Mutations in a minibinder against a Verrucomicrobiota soluble ligand binding domain

The binder covered a surface formed by two short helices of the target and their neighboring strands and loops, with hydrophobic side chains in the middle and charged ones around the rim. The target was a soluble ligand binding domain-containing protein from Verrucomicrobiota, possibly represented here by a single domain. Every structure and binding outcome described below was predicted by computation, and none was measured.

Target sequence: MCALSGCVSKSEAEAKARTAYLQGQREAELRMQQQPRVPTVTVVGNVSNPAIPWTEDLTLVKAIVAAGYRGKTDPTQIVIVRNGQGIQVDPKTLLAGEDVPLQANDVVALKQ

Starting binder sequence: SEEERAFRFALSMLRAFRRVAKGNPEKQRRALGIFLRASGEIRESLSQGESFSAAEERIRKKFRKHLARLRRSD

The two are predicted to dock like this:
């Protein structure tokens, strides 16, 4: 019996981590839909806290602050996925001080 | 709450960088990145038990340097 397998580990571990991350995102979204009414917004990317409780006052800036970005490099774009559609957020709009309100079940993607 | 204070601090930094980056799309992208990193730093500091006042002062000093660099950049 070969008991070793440590040597497949780096590439396979990265692939498993990406798959587990995506599966965990999907599972969390489904469980939240099945749980007693606690609507959420999900922040995808290198963040500390991806599942943000949704309230009527939740905006993109609030969600990003609550999620806690941990990336070492700047993301190149921010996309809100809503009803299966991607809404790209222009940095100019955000910097102009316009809050972007979020809806329950939005996904905020911080892309490189 | 500390989360609301962190949000208002992040928003104030975003507004400060907005003035410096006005009319310049490259600076606007850089300002967005700086905002993301600053908001991550303050949340991390608070999660580690640093008081909001201490974290705010330290991070504001750091971001004065970032603001100065952004103002000078092409």
């Amino acid at each position: 019996m070969c008991a070793l397998s440590g040597c497949v580990s780096k590439s396979e571990a990265e692939a498993k981590a990406r798959t587990a991350y995506l599966q965990g995102q999907r599972e969390a979204e489904l469980r939240m839909q099945q749980q007693p009414r606690v609507p959420t917004v999900t922040v995808v990317g290198n963040v500390s806290n991806p599942a943000i409780p949704w309230t009527e006052d939740l905006t993109l800036v609030k969600a990003i602050v609550a999620a806690g970005y941990r990336g070492k490099t700047d993301p190149t774009q921010i996309v809100i996925v809503r009803n299966g559609q991607g809404i790209q957020v222009d940095p100019k709009t955000l910097l102009a001080g316009e809050d972007v309100p979020l809806q329950a079940n939005d996904v905020v993607a911080l892309k490189q | 709450s500390e989360e609301e204070r962190a949000f208002r601090f992040a928003l104030s930094m975003l507004r400060a960088f907005r003035r410096v980056a006005k009319g310049n799309p490259e600076k606007q992208r850089r300002a967005l990145g700086i905002f993301l990193r600053a908001s991550g730093e303050i949340r991390e500091s608070l999660s580690q038990g640093e008081s909001f006042s201490a974290a705010e002062e330290r991070i504001r000093k750091k971001f004065r340097k970032h603001l100065a660099r952004l103002r000078r950049s092409d």

The binder had 74 residues and three helices, and initially met the target mainly through helices 1 and 2. Each variant was built on the current lead, the best design up to that point, and compared with it. Target residues are identified as such, and all other residues belong to the binder.

1. The mutations p.Arg18Leu/p.Arg37Gln replaced two arginines. Arg18, in helix 1, lay against target Leu95 and Ala96 and hydrogen-bonded to the latter's backbone; Arg37, in helix 2, formed a salt bridge with target Asp74. Predicted affinity was severely compromised, and the starting design remained the lead. The variant could not be placed reliably on the target. Leucine cannot donate that hydrogen bond and glutamine lacks a charge, but their effects were not separated.

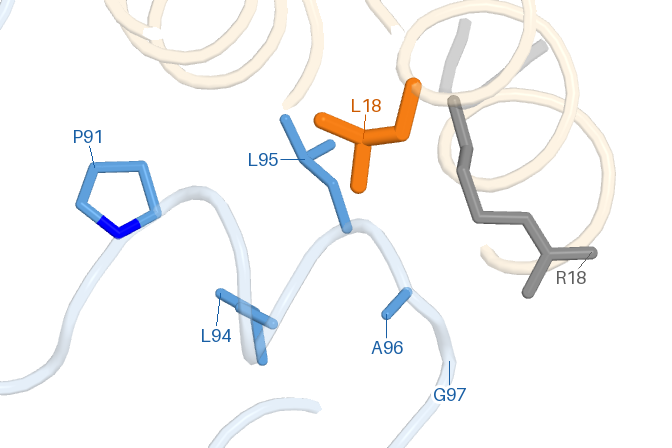
Close-up of p.Arg18Leu near target Leu95 and Ala96, overlaid on the earlier design's pose, with the old side chain gray, the new one orange and target residues blue. The close-ups each come from a single predicted structure, whose polar contacts are dashed; a bond that most other predictions lack is treated as absent in the text.

2. The mutation p.Arg37Ser shortened the residue that paired with target Asp74. The modelled interface bound about as well as before, and the lead was unchanged. Ser37 only grazed target Tyr69 and Asp74, while Leu14 gained contact with target Val61, and Phe35 with target Ile64 and Leu94. The salt bridge appeared dispensable, perhaps because it was exposed to water or the added packing compensated.

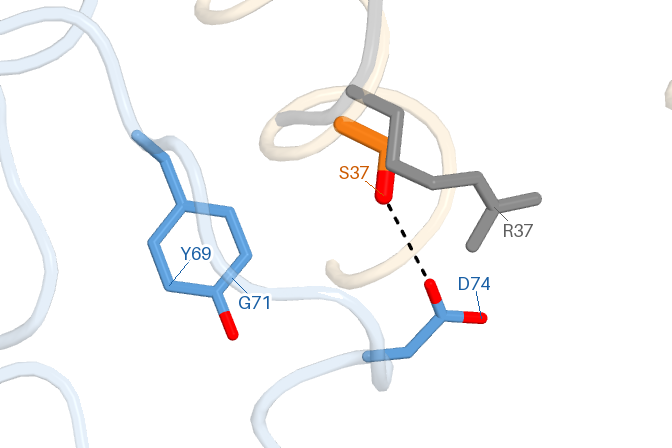
Close-up of p.Arg37Ser with target Tyr69, Gly71 and Asp74.

3. In p.Phe35Tyr/p.Arg37Val, Arg37 was replaced together with Phe35, a helix 2 residue that brushed target Val61 and Ile64. The predicted grip was far looser, and the variant was discarded. No dependable binding arrangement emerged. Since serine had been tolerated at 37, losing the salt bridge was an unlikely sole cause. The tyrosine hydroxyl may have faced a nonpolar surface, or valine may have disfavored the helix.

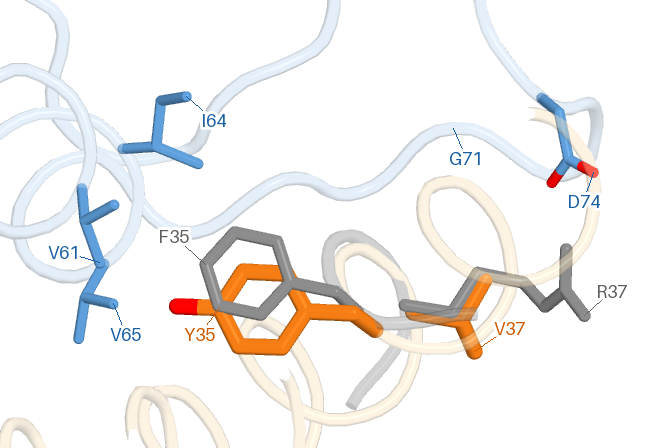
Close-up of p.Phe35Tyr/p.Arg37Val with target Val61, Ile64 and Asp74, overlaid on the earlier design's pose.

4. The mutations p.Leu14Ile/p.Leu36Ile altered Leu14 in helix 1, which touched target Leu95, and Leu36 in helix 2, which rested on target Ile64, Tyr69 and Pro75. The variant was predicted to bind far more favorably and became the current lead. Ile36 kept those partners and also reached target Ile78 and Leu110. Ile14 added target Val61, and Phe35 settled against target Ile64. Branching nearer the backbone plausibly fitted this hydrophobic surface better, although this variant alone could not apportion the gain.

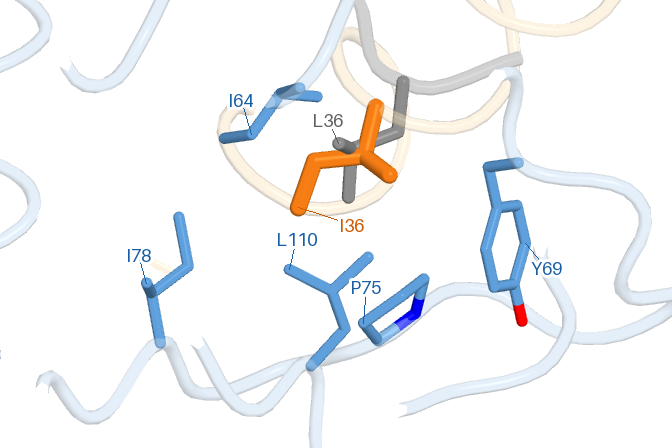
Close-up of p.Leu36Ile with target Ile64, Tyr69, Pro75, Ile78 and Leu110.

5. The mutations p.Ala31Glu/p.Phe35Tyr affected helix 2, where Ala31 adjoined target Leu95 and Phe35 adjoined target Ile64. The computed interaction was greatly undermined, and the lead was retained. The variant's position on the target was uncertain. Both mutations brought polar groups toward hydrocarbon, where shedding water is costly. Tyr35 had now appeared in both this variant and variant 3, though never alone.

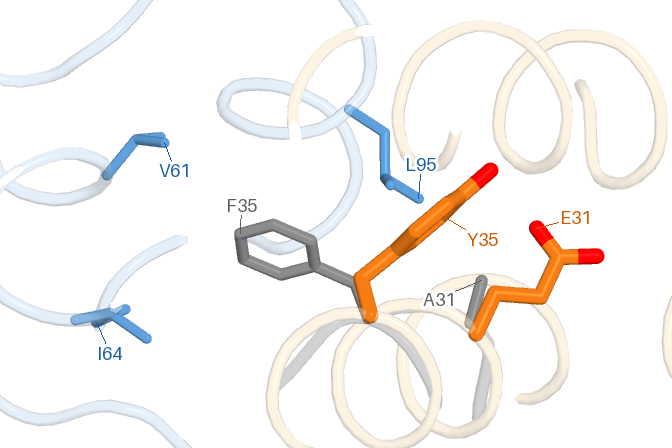
Close-up of p.Ala31Glu/p.Phe35Tyr with target Val61, Ile64 and Leu95, overlaid on the earlier design's pose.

6. In p.Phe7Trp/p.Arg18Met, the replaced helix 1 residues were Phe7, against target Val61 and Lys62, and Arg18, against target Leu95 and Ala96. Predicted affinity was compromised, and neither mutation was kept. Trp7 held the same partners, whereas Met18 exchanged target Ala96 for Pro91. Ile14 moved from target Val61 and Leu95 to Leu94, and Ala31 lost target Leu95. Although Leu11 and Phe35 gained target Val61, the rearrangement suggested a poorer seating of the helices, which either mutation could have caused.

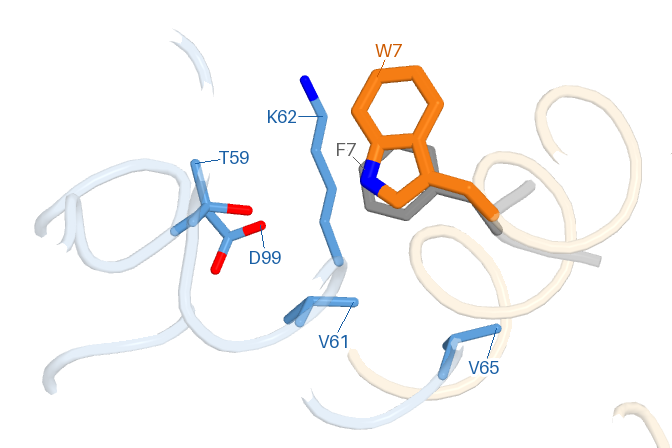
Close-up of p.Phe7Trp with target Val61, Lys62 and Val65.

7. The mutations p.Leu32His/p.Arg43Gln both fell in helix 2. Leu32 lay against target Ile78, Pro91 and Leu94, while Arg43 touched target Gly68 and hydrogen-bonded to the backbone of target Ala66. The interface was predicted to bind far worse, so the lead stood. No trustworthy model of the complex was obtained. Polar histidine probably suited the hydrophobic patch poorly, and the shorter glutamine may also have fallen short of the target backbone.

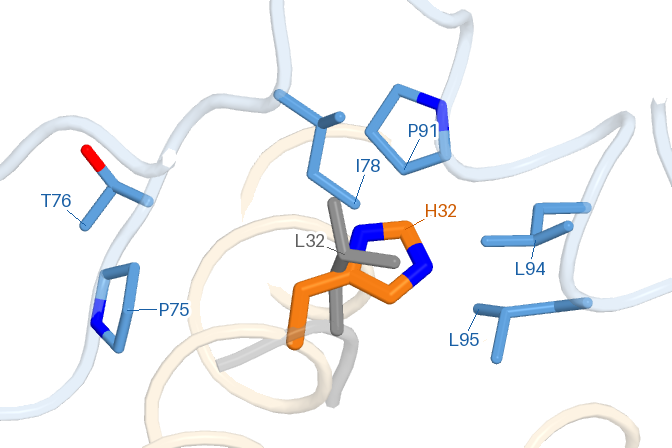
Close-up of p.Leu32His with target Ile78, Pro91 and Leu94, overlaid on the earlier design's pose.

8. The mutation p.Ile14Leu restored the original residue where isoleucine touched target Val61 and Leu95. The modelled grip was tighter, and this variant became the current lead. Leu14 retained only target Val61, so the contacts did not explain the gain; leucine's greater preference for helices may have contributed. The new lead differed from the start solely by p.Leu36Ile, which identified that mutation as the source of the improvement in variant 4.

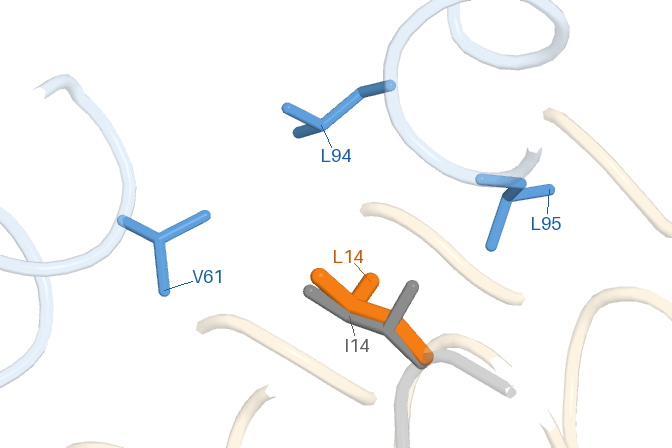
Close-up of p.Ile14Leu with target Val61, Leu94 and Leu95.

9. The mutations p.Gly33Leu/p.Ile34Glu changed adjacent helix 2 residues. Gly33 made glancing contact with target Asp74 and Pro75, and Ile34 with target Asp74. The variant was computed to bind far less favorably than the current lead and was dropped. Its placement could not be established. Leucine may have crowded the target loop, and glutamate may have been repelled by its aspartate.

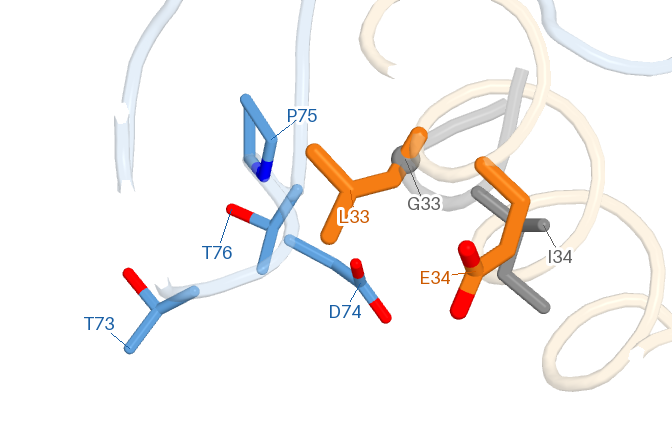
Close-up of p.Gly33Leu/p.Ile34Glu with target Asp74 and Pro75, overlaid on the earlier design's pose.

10. In p.Arg29Ile/p.Arg69Glu, the replaced residues were Arg29 in helix 2, which skimmed target Thr76 and Pro91, and Arg69 in helix 3, which formed a salt bridge with target Asp74. The predicted interaction was essentially preserved, and the lead did not change. Ile29 rested on target Thr76, Leu14 regained target Leu95, and Glu69 made no lasting contact. Either the salt bridge mattered little or the new packing offset its loss.

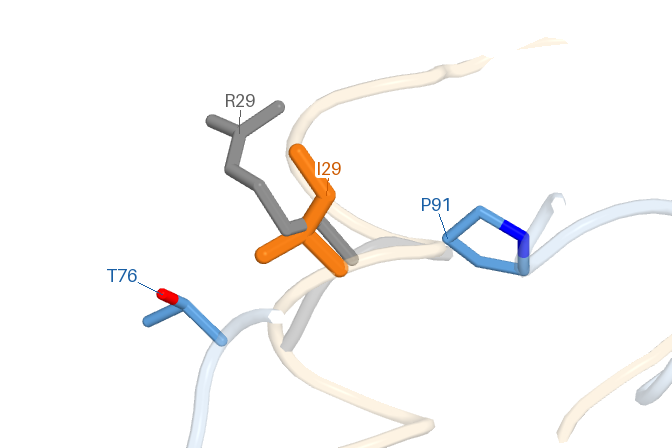
Close-up of p.Arg29Ile with target Thr76 and Pro91.

11. The mutations p.Leu14Phe/p.Arg29Phe placed aromatic rings at Leu14, which contacted target Val61, and Arg29, which lightly touched target Thr76 and Pro91. Computed affinity was heavily compromised, and the pair was rejected. Phe14 touched target Val61 and Leu95, and Phe29 touched target Pro91. Phe7 shifted from target Val61 to Val65, which Ala10 also reached; Phe35 shifted from target Ile64 to Val61; and Ala31 lost target Leu95. The added bulk appeared to have displaced the binder.

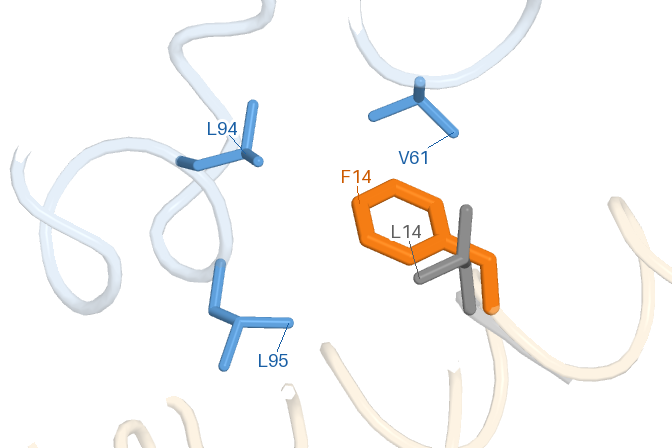
Close-up of p.Leu14Phe with target Val61, Leu94 and Leu95, with the old binder overlaid on the new pose.

12. The mutation p.Arg29Phe was next made alone, at the same marginal contact with target Thr76 and Pro91. The modelled interface bound far worse, leaving the lead in place. Phe29 again met target Pro91, and the contacts gave no clear reason for the decline. A rigid ring may fit this edge less well than arginine or isoleucine. This mutation sufficed for a large loss, so variant 11 could not be blamed on Phe14.

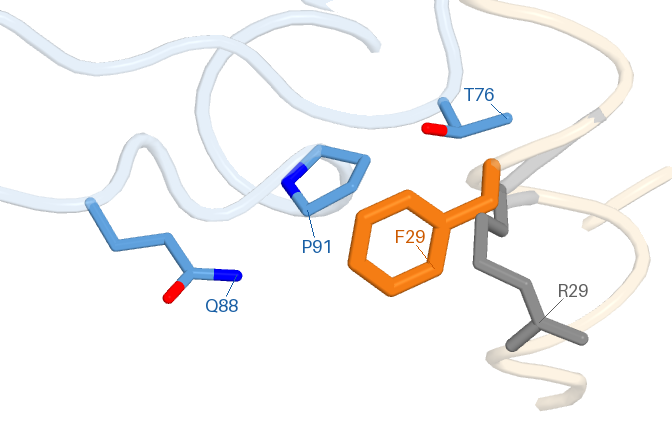
Close-up of p.Arg29Phe with target Thr76, Gln88 and Pro91.

13. The mutations p.Glu3Met/p.Leu32Ile replaced Glu3 in helix 1, which had no persistent target contact, and Leu32, which lay against target Ile78 and Pro91. The predicted grip was tighter, and both mutations entered the current lead. Met3 reached target Val65 and Ala66, while Ile32 kept its partners and added target Leu94 and Leu95. Each extended the hydrophobic contact, a likely benefit, but their shares were unresolved.

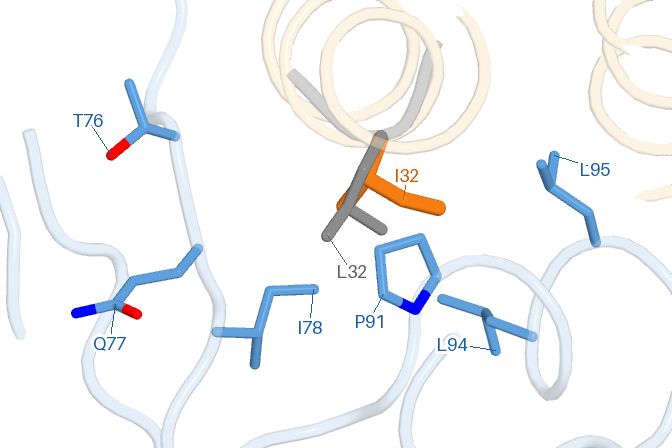
Close-up of p.Leu32Ile with target Ile78, Pro91, Leu94 and Leu95.

14. The mutation p.Phe9Leu changed a helix 1 residue with no stable target contact. The variant was predicted to bind less favorably than the current lead and was not kept. Leu9 also stayed clear of the target, so interface contacts offered no explanation. The larger ring may have supported the binder's own fold.

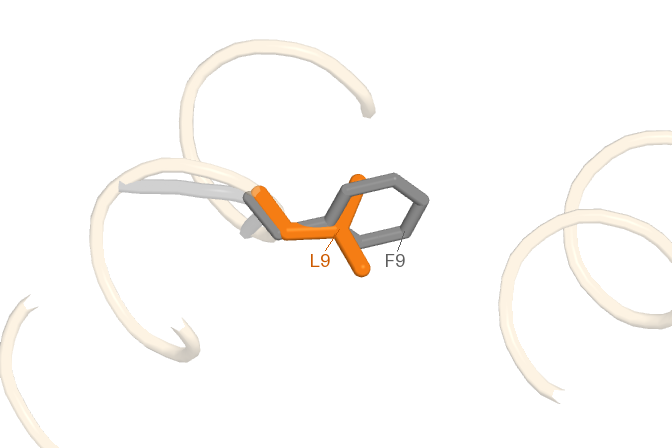
Close-up of p.Phe9Leu, with no target residue near enough to be drawn.

15. The mutations p.Arg64Leu/p.Lys65Ala removed positive charges from helix 3, at positions without sustained target contact. The predicted interaction was strongly undermined, and the lead was retained. Neither new residue engaged the target; Arg37 lost its packing against target Lys72, and Arg18 gained packing against target Ala96. These small shifts hardly accounted for the loss, which may have reflected altered charge or helix stability.

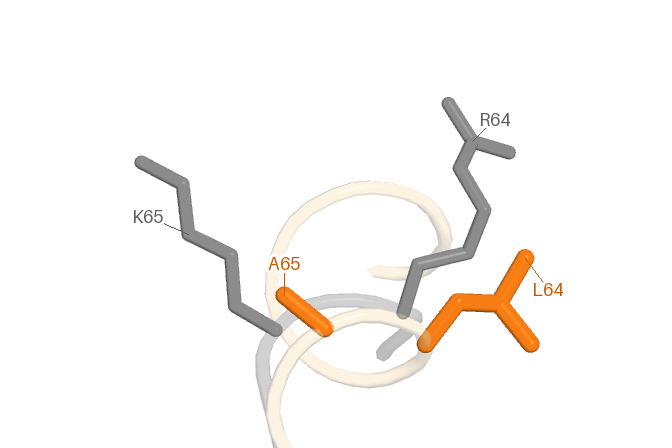
Close-up of p.Arg64Leu/p.Lys65Ala, with no target residue near enough to be drawn.

16. The mutation p.Arg43Lys replaced the residue that touched target Ala66 and Gly68 and hydrogen-bonded to the former's backbone. Predicted affinity was essentially unaltered, and arginine stayed in the lead. Lys43 kept the hydrogen bond and the contact with target Gly68, though not the packing against target Ala66, while Arg18 gained packing against target Ala96. Either long, positively charged donor apparently served here.

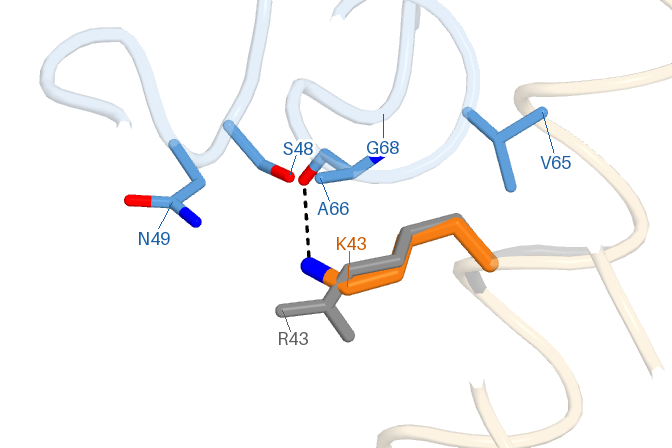
Close-up of p.Arg43Lys with target Val65, Ala66 and Gly68.

17. In p.Phe7Glu/p.Asp74Pro, the replaced residues were Phe7, against target Val61 and Lys62, and the binder's own terminal Asp74, which had no regular target contact. The interface was predicted to bind worse, and the variant was set aside. Glu7 touched target Lys62 and Val65 but not Val61, which Phe35 now reached. Met3 lost target Ala66, Arg37 lost packing against target Tyr69 and Lys72, and Pro74 remained unengaged. Removing the ring from target Val61 was the likelier cause, although it was not isolated.

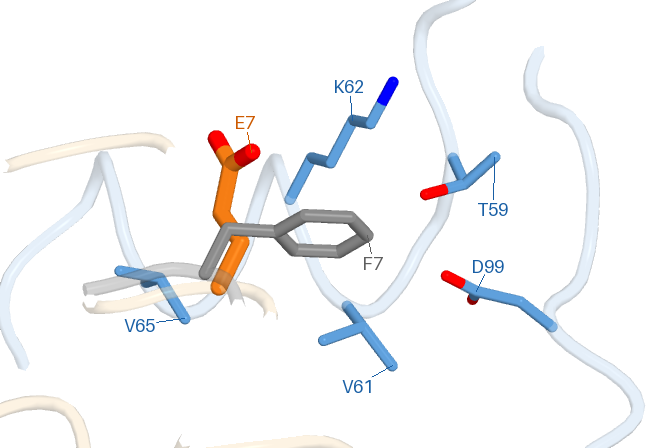
Close-up of p.Phe7Glu with target Val61, Lys62 and Val65.

The best design was variant 13, which carried p.Glu3Met/p.Leu32Ile/p.Leu36Ile relative to the start. It was predicted to bind far better than the starting design, with a confidently modelled interface.

Final binder sequence: SEMERAFRFALSMLRAFRRVAKGNPEKQRRAIGIFIRASGEIRESLSQGESFSAAEERIRKKFRKHLARLRRSD

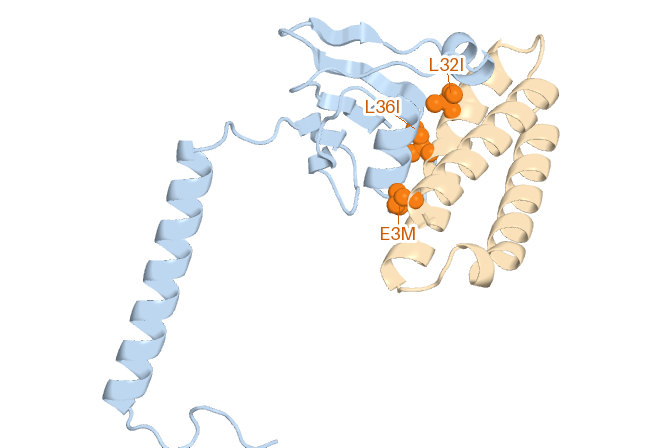
The whole final complex, with the target pale blue, the binder pale orange and side chains that differ from the start as orange spheres.

The predictions favored closely fitted hydrophobic side chains at the center of this target's surface. The clearest preference was isoleucine at binder position 36, against target Ile64, Tyr69, Pro75, Ile78 and Leu110. Ile32, against target Ile78, Pro91, Leu94 and Leu95, was favored jointly with Met3, against target Val65 and Ala66. Phe7, Leu11 and Leu14 covered target Val61, with leucine preferred to isoleucine at 14, while Phe35 met target Ile64 and the small Ala31 met target Leu95.

At the rim, the favored designs had long hydrogen-bond donors reaching the target backbone: Arg18 for target Ala96, and arginine or lysine at 43 for target Ala66. The salt bridges from Arg37 and Arg69 to target Asp74 each appeared replaceable.

The predictions argued against phenylalanine at 29 and against reducing Phe9 to leucine. On evidence from paired mutations only, they also disfavored polar groups at 7, 31, 32 and 35, larger rings at 7, nonpolar replacements at 18, bulk at 33 with negative charge at 34, and removal of the charges at 64 and 65.